# Mutating a minibinder against a Synechococcales putative nuclease

The target is a putative nuclease from Synechococcales.

Target sequence: MKEPVRLVSVGDGDTIRVIDKVGKKITIRLACIDAPETSQRRSGDWSTKTLQELISNQKLFIKTQAKDRYGRTVAEVYVNSKNINLQLVRIGAAYAYRKYLNQCDQSAYIYAEDKARQLNLGIWGIYMPNEKPWEHRQLRRK

Starting minibinder: MISKEELEEILADPEFKDLLAKAEKIMKDDPNDEENFETLVEFLAIAFRQFKKLAKEAQKKKKKR

Co-folded model of the target and the binder:
């Protein structure tokens, strides 16, 4: 069941803040995807700005899956009946989060990522000479 | 999302035309692609524009140093 929400802000490429139907401010973690972190400069900034452009000034609907341990609402976000989480993967703005795909259309997300990778879209190289998120996280561990 | 005017500008861009031709070739062979190519074109155009905006912003930051 999709529920209407109103956008307040974009946190990063997989996190937004919205007002729900009863006026409560909630944080949405975009289900089934993993976007570059904002500390990954070019790719994180591009991913965040791209998400912002996709959903700003649009009627948003969410399909909630769960709440996570941080109290965020885990959901797929829709604009004009289109699944934004999936589209972010299709255009290379996010990875399919394979560990957590079980409440999404797994084949659709995996296929979208495979095609984005074949086309070297976004995080896969065409728009960014690239540092993968796991490479970035490894550098910061030390 | 993107205005019709901005979309038309992007669709005319040779880099974007090349990207779109590659995407069309790869995705036409997928039996599971029920989402129309039209939706992909719109989202790719937005991503392409944001990449161009970030490239311009990086150039401005270098000039301000």

All structures and binding effects here are computational predictions, with no experimental measurements behind them.

The first variant changes binder Asp33 to Gly, Arg49 to Phe, Gln50 to Glu and Leu54 to Asn, and is computed to be unfavorable. No reliable complex emerges, so only the old contacts offer clues. Phe cannot keep Arg49's salt bridge to target Glu53, Glu50 would put a like charge beside that residue, and Asn is a polar substitute for a leucine resting on target Trp46. The starting design remains the parent sequence.

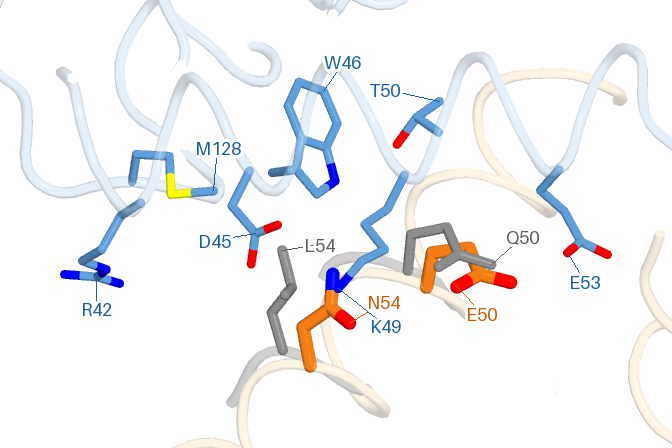
Gln50 to Glu and Leu54 to Asn, overlaid on the parent pose near target Trp46 and Glu53, with old side chains gray, new ones orange and target residues blue. The close-ups each come from a single predicted structure, whose polar contacts are dashed; the discussion ignores those that don't recur across predictions.

Mutating Leu19 to Asn, Asp33 to Met and Leu44 to Phe is also computed to be unfavorable, and leaves the binder's placement uncertain. Both leucines originally touch target Leu121, with Leu44 also reaching target Ile91. This hydrophobic patch may be a poor home for a polar amide or a bulkier ring.

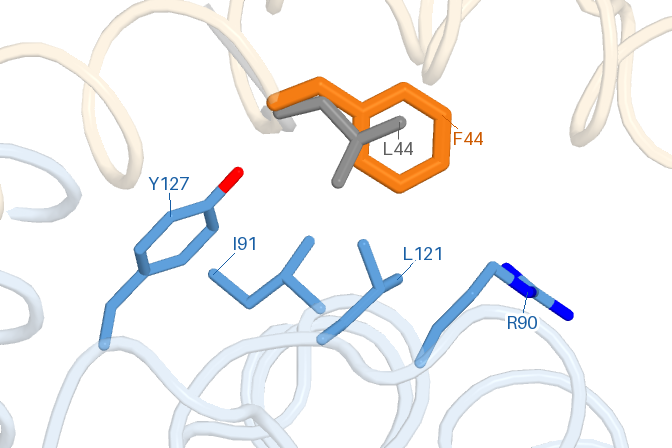
Leu44 to Phe beside target Ile91 and Leu121.

Ala23 to Gln with Arg49 to Pro gives an unfavorable prediction, again without a trustworthy structure. Gln needs more room than the alanine lying against target Leu119. Proline cannot pair with target Glu53 and, lacking a backbone NH, may distort the binder's third helix.

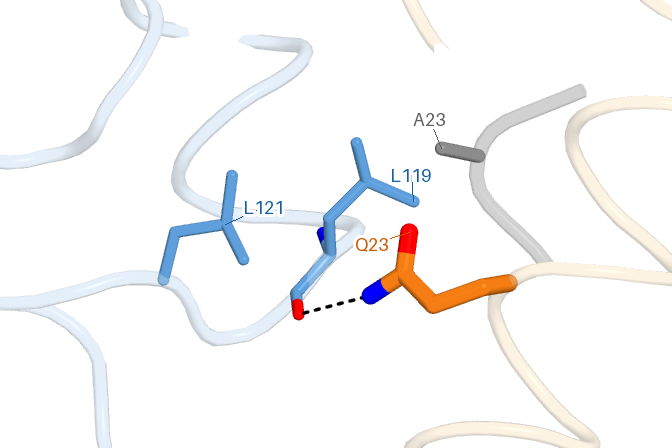
Ala23 to Gln near target Leu119 and Leu121.

Together, Ile26 to Leu, Asp30 to Leu and Glu35 to Gln are computed to be neutral. Ile26 touches target Lys115, Gln118 and Leu119, whereas Leu26 keeps only Leu119. Leu30 stays against target Tyr111 without the hydrogen bond, and Gln35 grazes target Lys82. The contacts do not explain why these losses cost so little, and the parent sequence is retained.

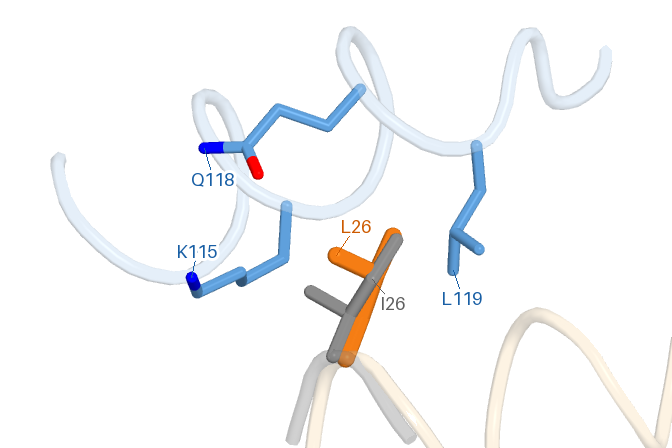
Ile26 to Leu with target Lys115, Gln118 and Leu119.

Arg49 to Val and Phe51 to Tyr leave predicted binding about the same and are not kept. Either ring at position 51 rests on target Tyr127. The salt bridge to target Glu53 disappears, perhaps offset by new contacts from binder Asn36 to target Arg90 and binder Thr39 to target Gln87. That bridge therefore seems dispensable.

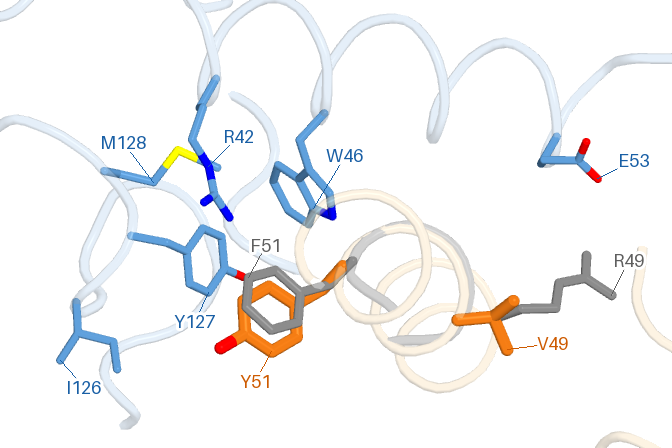
Phe51 to Tyr and Arg49 to Val with target Tyr127 and Glu53.

The pairing of Asp30 to Trp and Ala47 to Leu is computed to be strongly unfavorable, with no dependable bound structure. Ala47 sits against target Trp46 and makes a backbone hydrogen bond to it, so leucine may not fit. Trp30 also replaces a small hydrogen bond partner of target Tyr111, and either mutation could be responsible.

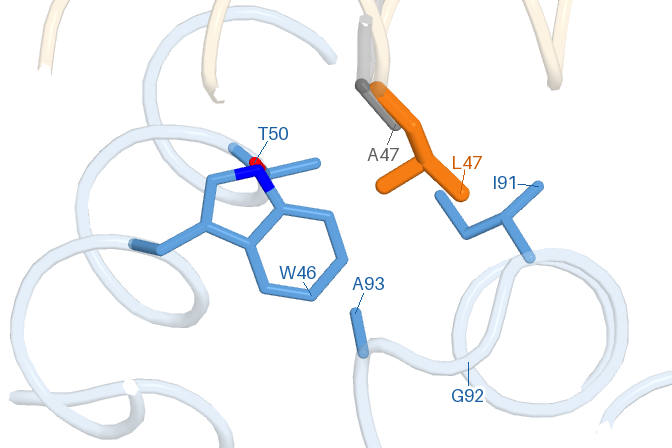
Ala47 to Leu, overlaid on the parent pose near target Trp46, Thr50 and Ile91.

Changing Leu40 to Phe and Phe43 to Trp makes little computed difference. Phe40 extends from target Arg90 to Ile91 and Leu121, while Trp43 keeps target Leu54, Ile84 and Gln87 but loses Lys82. Elsewhere, binder Asn36 gains a hydrogen bond and Asp30 loses one. Larger rings appear tolerated here, but neither is carried forward.

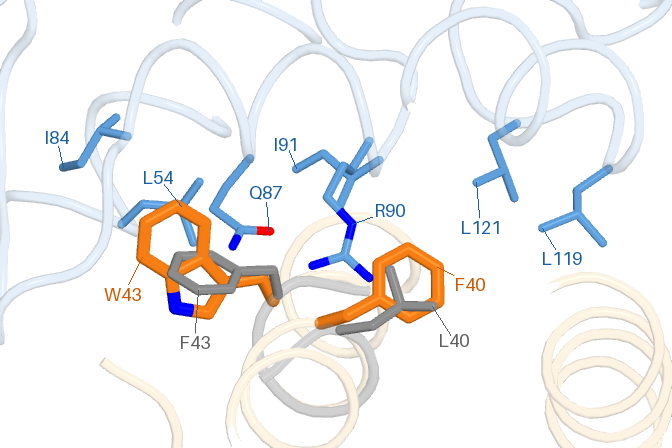
Phe43 to Trp and Leu40 to Phe among target Leu54, Ile84, Arg90 and Ile91.

For Ile26 to Asp with Gln50 to Tyr, the prediction is strongly unfavorable and the binding geometry unresolved. Asp would bring a charge to the nonpolar contact with target Leu119. Tyr may be too large for the place glutamine occupies against target Lys49, Thr50 and Glu53.

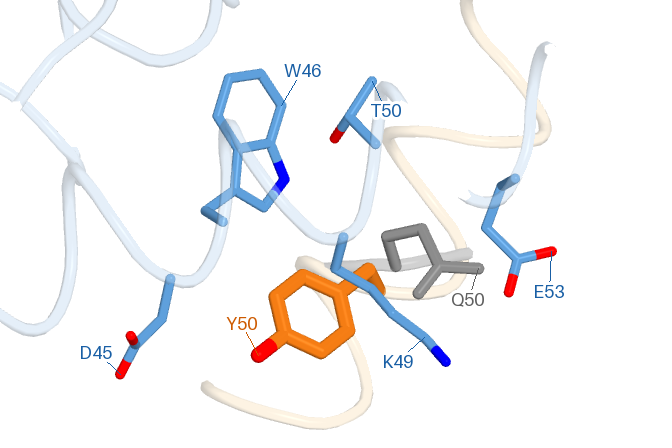
Gln50 to Tyr beside target Lys49, Thr50 and Glu53.

A variant carrying Leu19 to Val, Ala23 to Phe and Ile46 to Asn is likewise computed to be strongly unfavorable, and cannot be placed reliably. Plausibly, Val falls short of target Leu121, Phe crowds target Leu119, and Asn gives up hydrophobic contact with target Leu54.

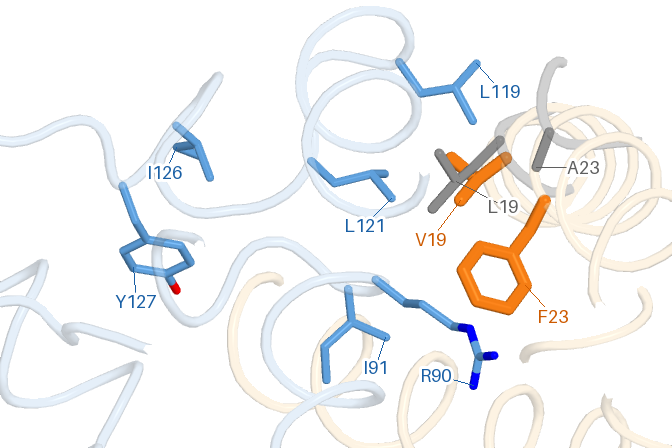
Ala23 to Phe and Leu19 to Val near target Leu119 and Leu121.

Thr39 to Glu with Ile46 to Val is computed to be favorable. Glu39 keeps threonine's contact with target Lys82, and its longer, acidic side chain forms a salt bridge with target Arg90. The smaller Val46 still covers target Glu53 and Leu54. Binder Met1 now reaches target Leu54, and Phe51 reaches target Ile126. The salt bridge is an appealing explanation, though neither mutation is tested alone. This variant becomes the parent sequence.

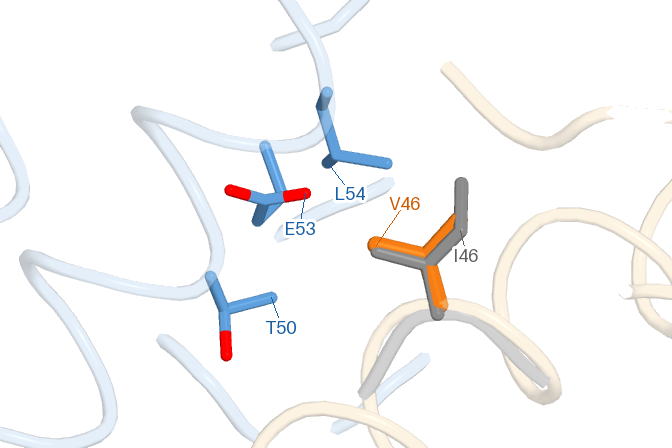
Ile46 to Val with target Thr50, Glu53 and Leu54.

On that background, Leu44 to Ile, Val46 to Tyr, Arg49 to Lys and Phe51 to Val are computed to be strongly unfavorable, yielding no convincing complex. Tyr46 may overfill the space by target Glu53 and Leu54, while Val51 removes the ring lying on target Ile126 and Tyr127. Even Ile44 could matter, since it presents a different shape to target Ile91 and Leu121.

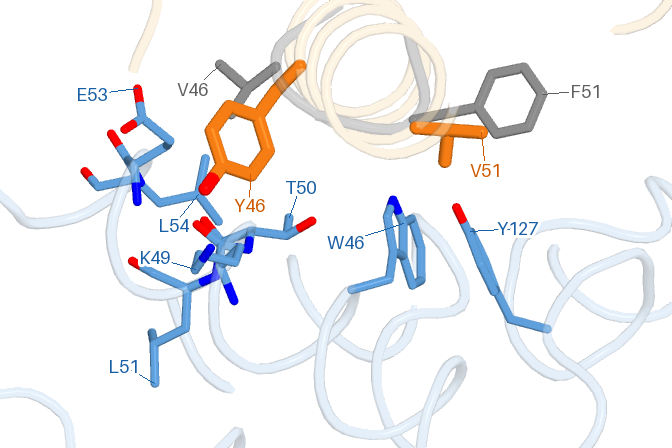
Val46 to Tyr and Phe51 to Val, overlaid on the parent pose near target Glu53, Leu54 and Tyr127.

The computed effect of Asp30 to Glu, Asp33 to Asn and Ala55 to Phe is neutral. In the parent sequence, both aspartates hydrogen bond to target Tyr111. Glu30 preserves its bond, Asn33 loses contact, and Phe55 only brushes target Tyr127. One partner for the tyrosine may be enough. These mutations are set aside.

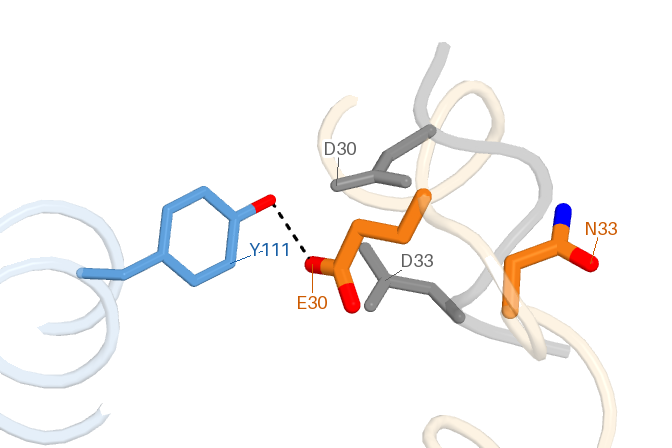
Asp30 to Glu and Asp33 to Asn at target Tyr111, with the parent binder overlaid on the new pose.

Combining Asp30 to Glu with Gln50 to Val and Lys61 to Phe is computed to be favorable. Val50 retains glutamine's neighbors and adds target Trp46, whose ring suits a nonpolar partner. Glu30 trades the hydrogen bond to target Tyr111 for a salt bridge with target Lys115, and binder Asp33 also leaves the tyrosine. Position 61 has no lasting contact before or after. Because Glu30 also appears in the preceding neutral variant, Val50 is a plausible but unproven contributor. All three enter the parent sequence.

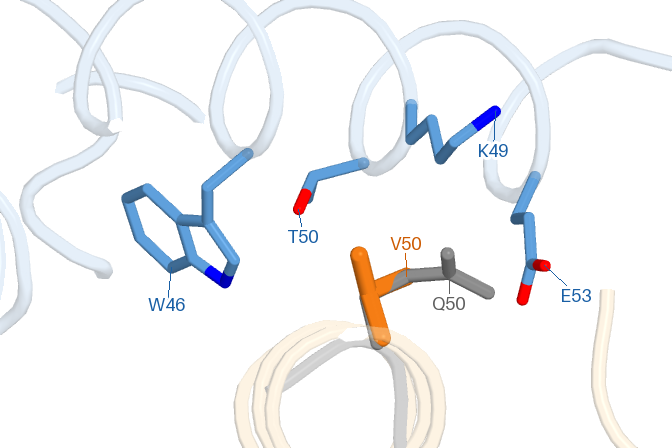
Gln50 to Val among target Trp46, Lys49, Thr50 and Glu53.

Ala23 to Arg, Ile26 to Ser, Val46 to Leu and Leu54 to Ile produce a strongly unfavorable prediction. Arg23 brings a positive charge close to target Arg90, which probably repels it. Ser26 makes a backbone hydrogen bond to target Lys115 but abandons target Gln118 and Leu119. Leu46 loses target Glu53, and Ile54 loses target Lys49. The disturbance spreads: binder Glu39 swaps its salt bridge for a hydrogen bond to target Gln87, and Leu44 and Ala47 lose packing against target Leu121 and Trp46, respectively.

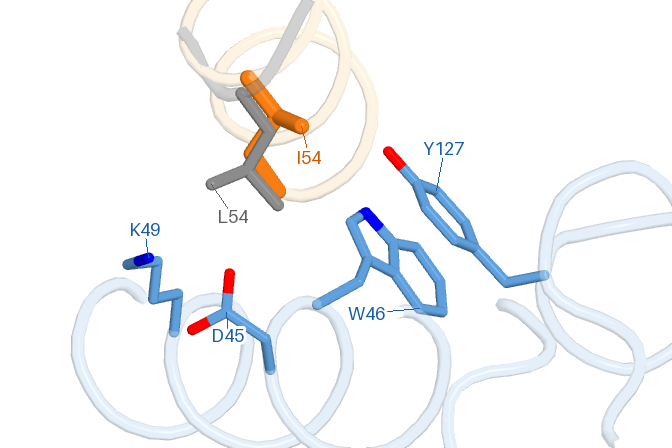
Binder Leu54 to Ile near target Asp45, Trp46 and Lys49.

With Ile26 to Val, Ala58 to Gly and Phe61 to Leu, computed binding is essentially unchanged, and the parent sequence stands. Val26 keeps target Gln118 and Leu119 and adds packing and a backbone hydrogen bond with target Lys115. Positions 58 and 61 make no persistent target contact in either form. Extra contacts evidently do not guarantee a better prediction.

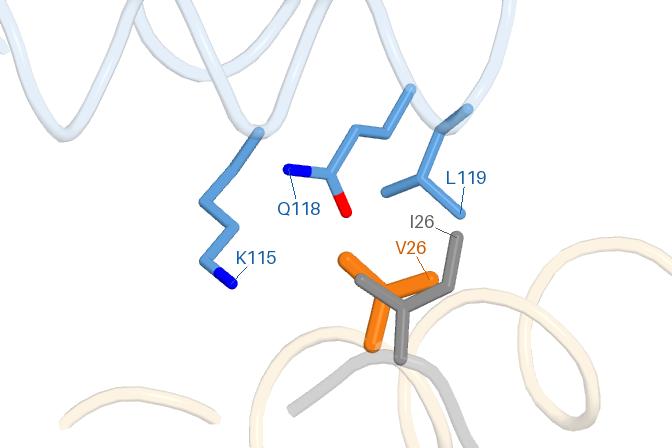
Ile26 to Val beside target Lys115, Gln118 and Leu119.

The combination of Ile2 to Leu, Ile26 to Val, Met27 to Tyr and Arg65 to Gln is computed to be favorable. Val26 repeats its contacts, and Tyr27 leans on target Lys115, where Met27 had no steady hold in the parent sequence. Aromatic rings are good partners for lysine's long hydrocarbon stem. Binder Asp29 gains a salt bridge to the same lysine, Asp33 again hydrogen bonds to target Tyr111, and the Met1 backbone bonds to that of target Glu53, although Asn36 loses a backbone bond to target Arg90. Positions 2 and 65 stay off the interface, making Tyr27 a likely contributor, though it is not isolated. All four mutations are kept.

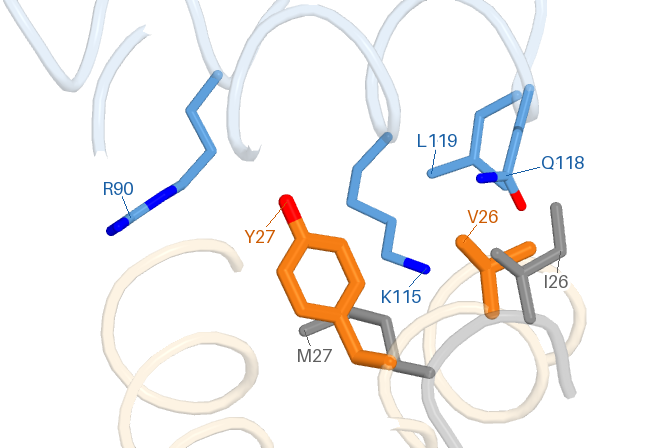
Ile26 to Val and Met27 to Tyr with target Lys115, Gln118 and Leu119.

Leu19 to Ile, Tyr27 to Trp and Glu39 to Lys are together computed to be unfavorable. Lys39 still touches target Lys82, but the charge reversal removes the salt bridge to target Arg90 and the hydrogen bond to target Gln87. Ile19 scarcely reaches target Leu121. Trp27 spreads over target Arg90, Tyr111 and Lys115, yet binder Val26, Asp29 and Asp33 lose their polar bonds, suggesting that the larger ring may displace its neighbors.

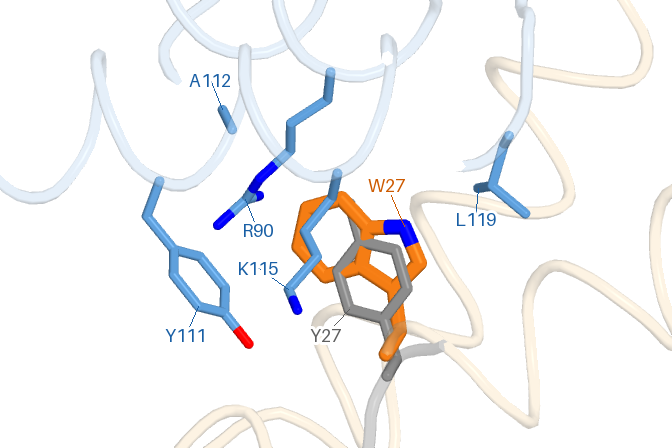
Tyr27 to Trp near target Arg90, Tyr111 and Lys115.

The best design carries Ile2 to Leu, Ile26 to Val, Met27 to Tyr, Asp30 to Glu, Thr39 to Glu, Ile46 to Val, Gln50 to Val, Lys61 to Phe and Arg65 to Gln. It is computed to be far more favorable than the start, with a confidently predicted interface.

Final sequence: MLSKEELEEILADPEFKDLLAKAEKVYKDEPNDEENFEELVEFLAVAFRVFKKLAKEAQKFKKKQ

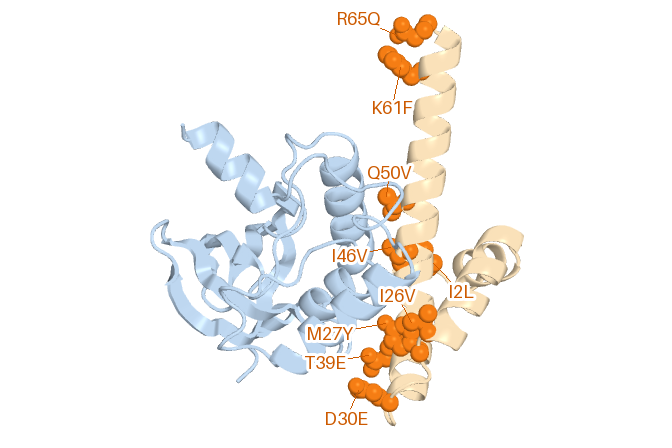
The final complex, with the target pale blue, the binder pale orange and side chains that differ from the start as orange spheres.

Against this target, the predictions favor a hydrophobic face on the binder's third helix: Leu40 and Leu44, aromatic rings at 43 and 51, compact Val46, and Ala47, Val50 and Leu54 around target Trp46. On the second helix, they favor Leu19, a small residue at 23 and an aliphatic one at 26 to cover target Leu119 and Leu121. Around this core, the preferred design sets Glu39 against target Arg90, Tyr27 and Asp29 against target Lys115, and acidic residues at 30 and 33 beside target Tyr111.

Because the mutations come in groups, the cautions are inferences. Positions 40 and 43 accept larger rings, but the predictions argue against extra bulk at 23 and 47, tyrosine at 46 or 50, polar replacements at 19, 26, 46 and 54, losing the ring at 51, proline within the third helix, and positive charge near target Arg90.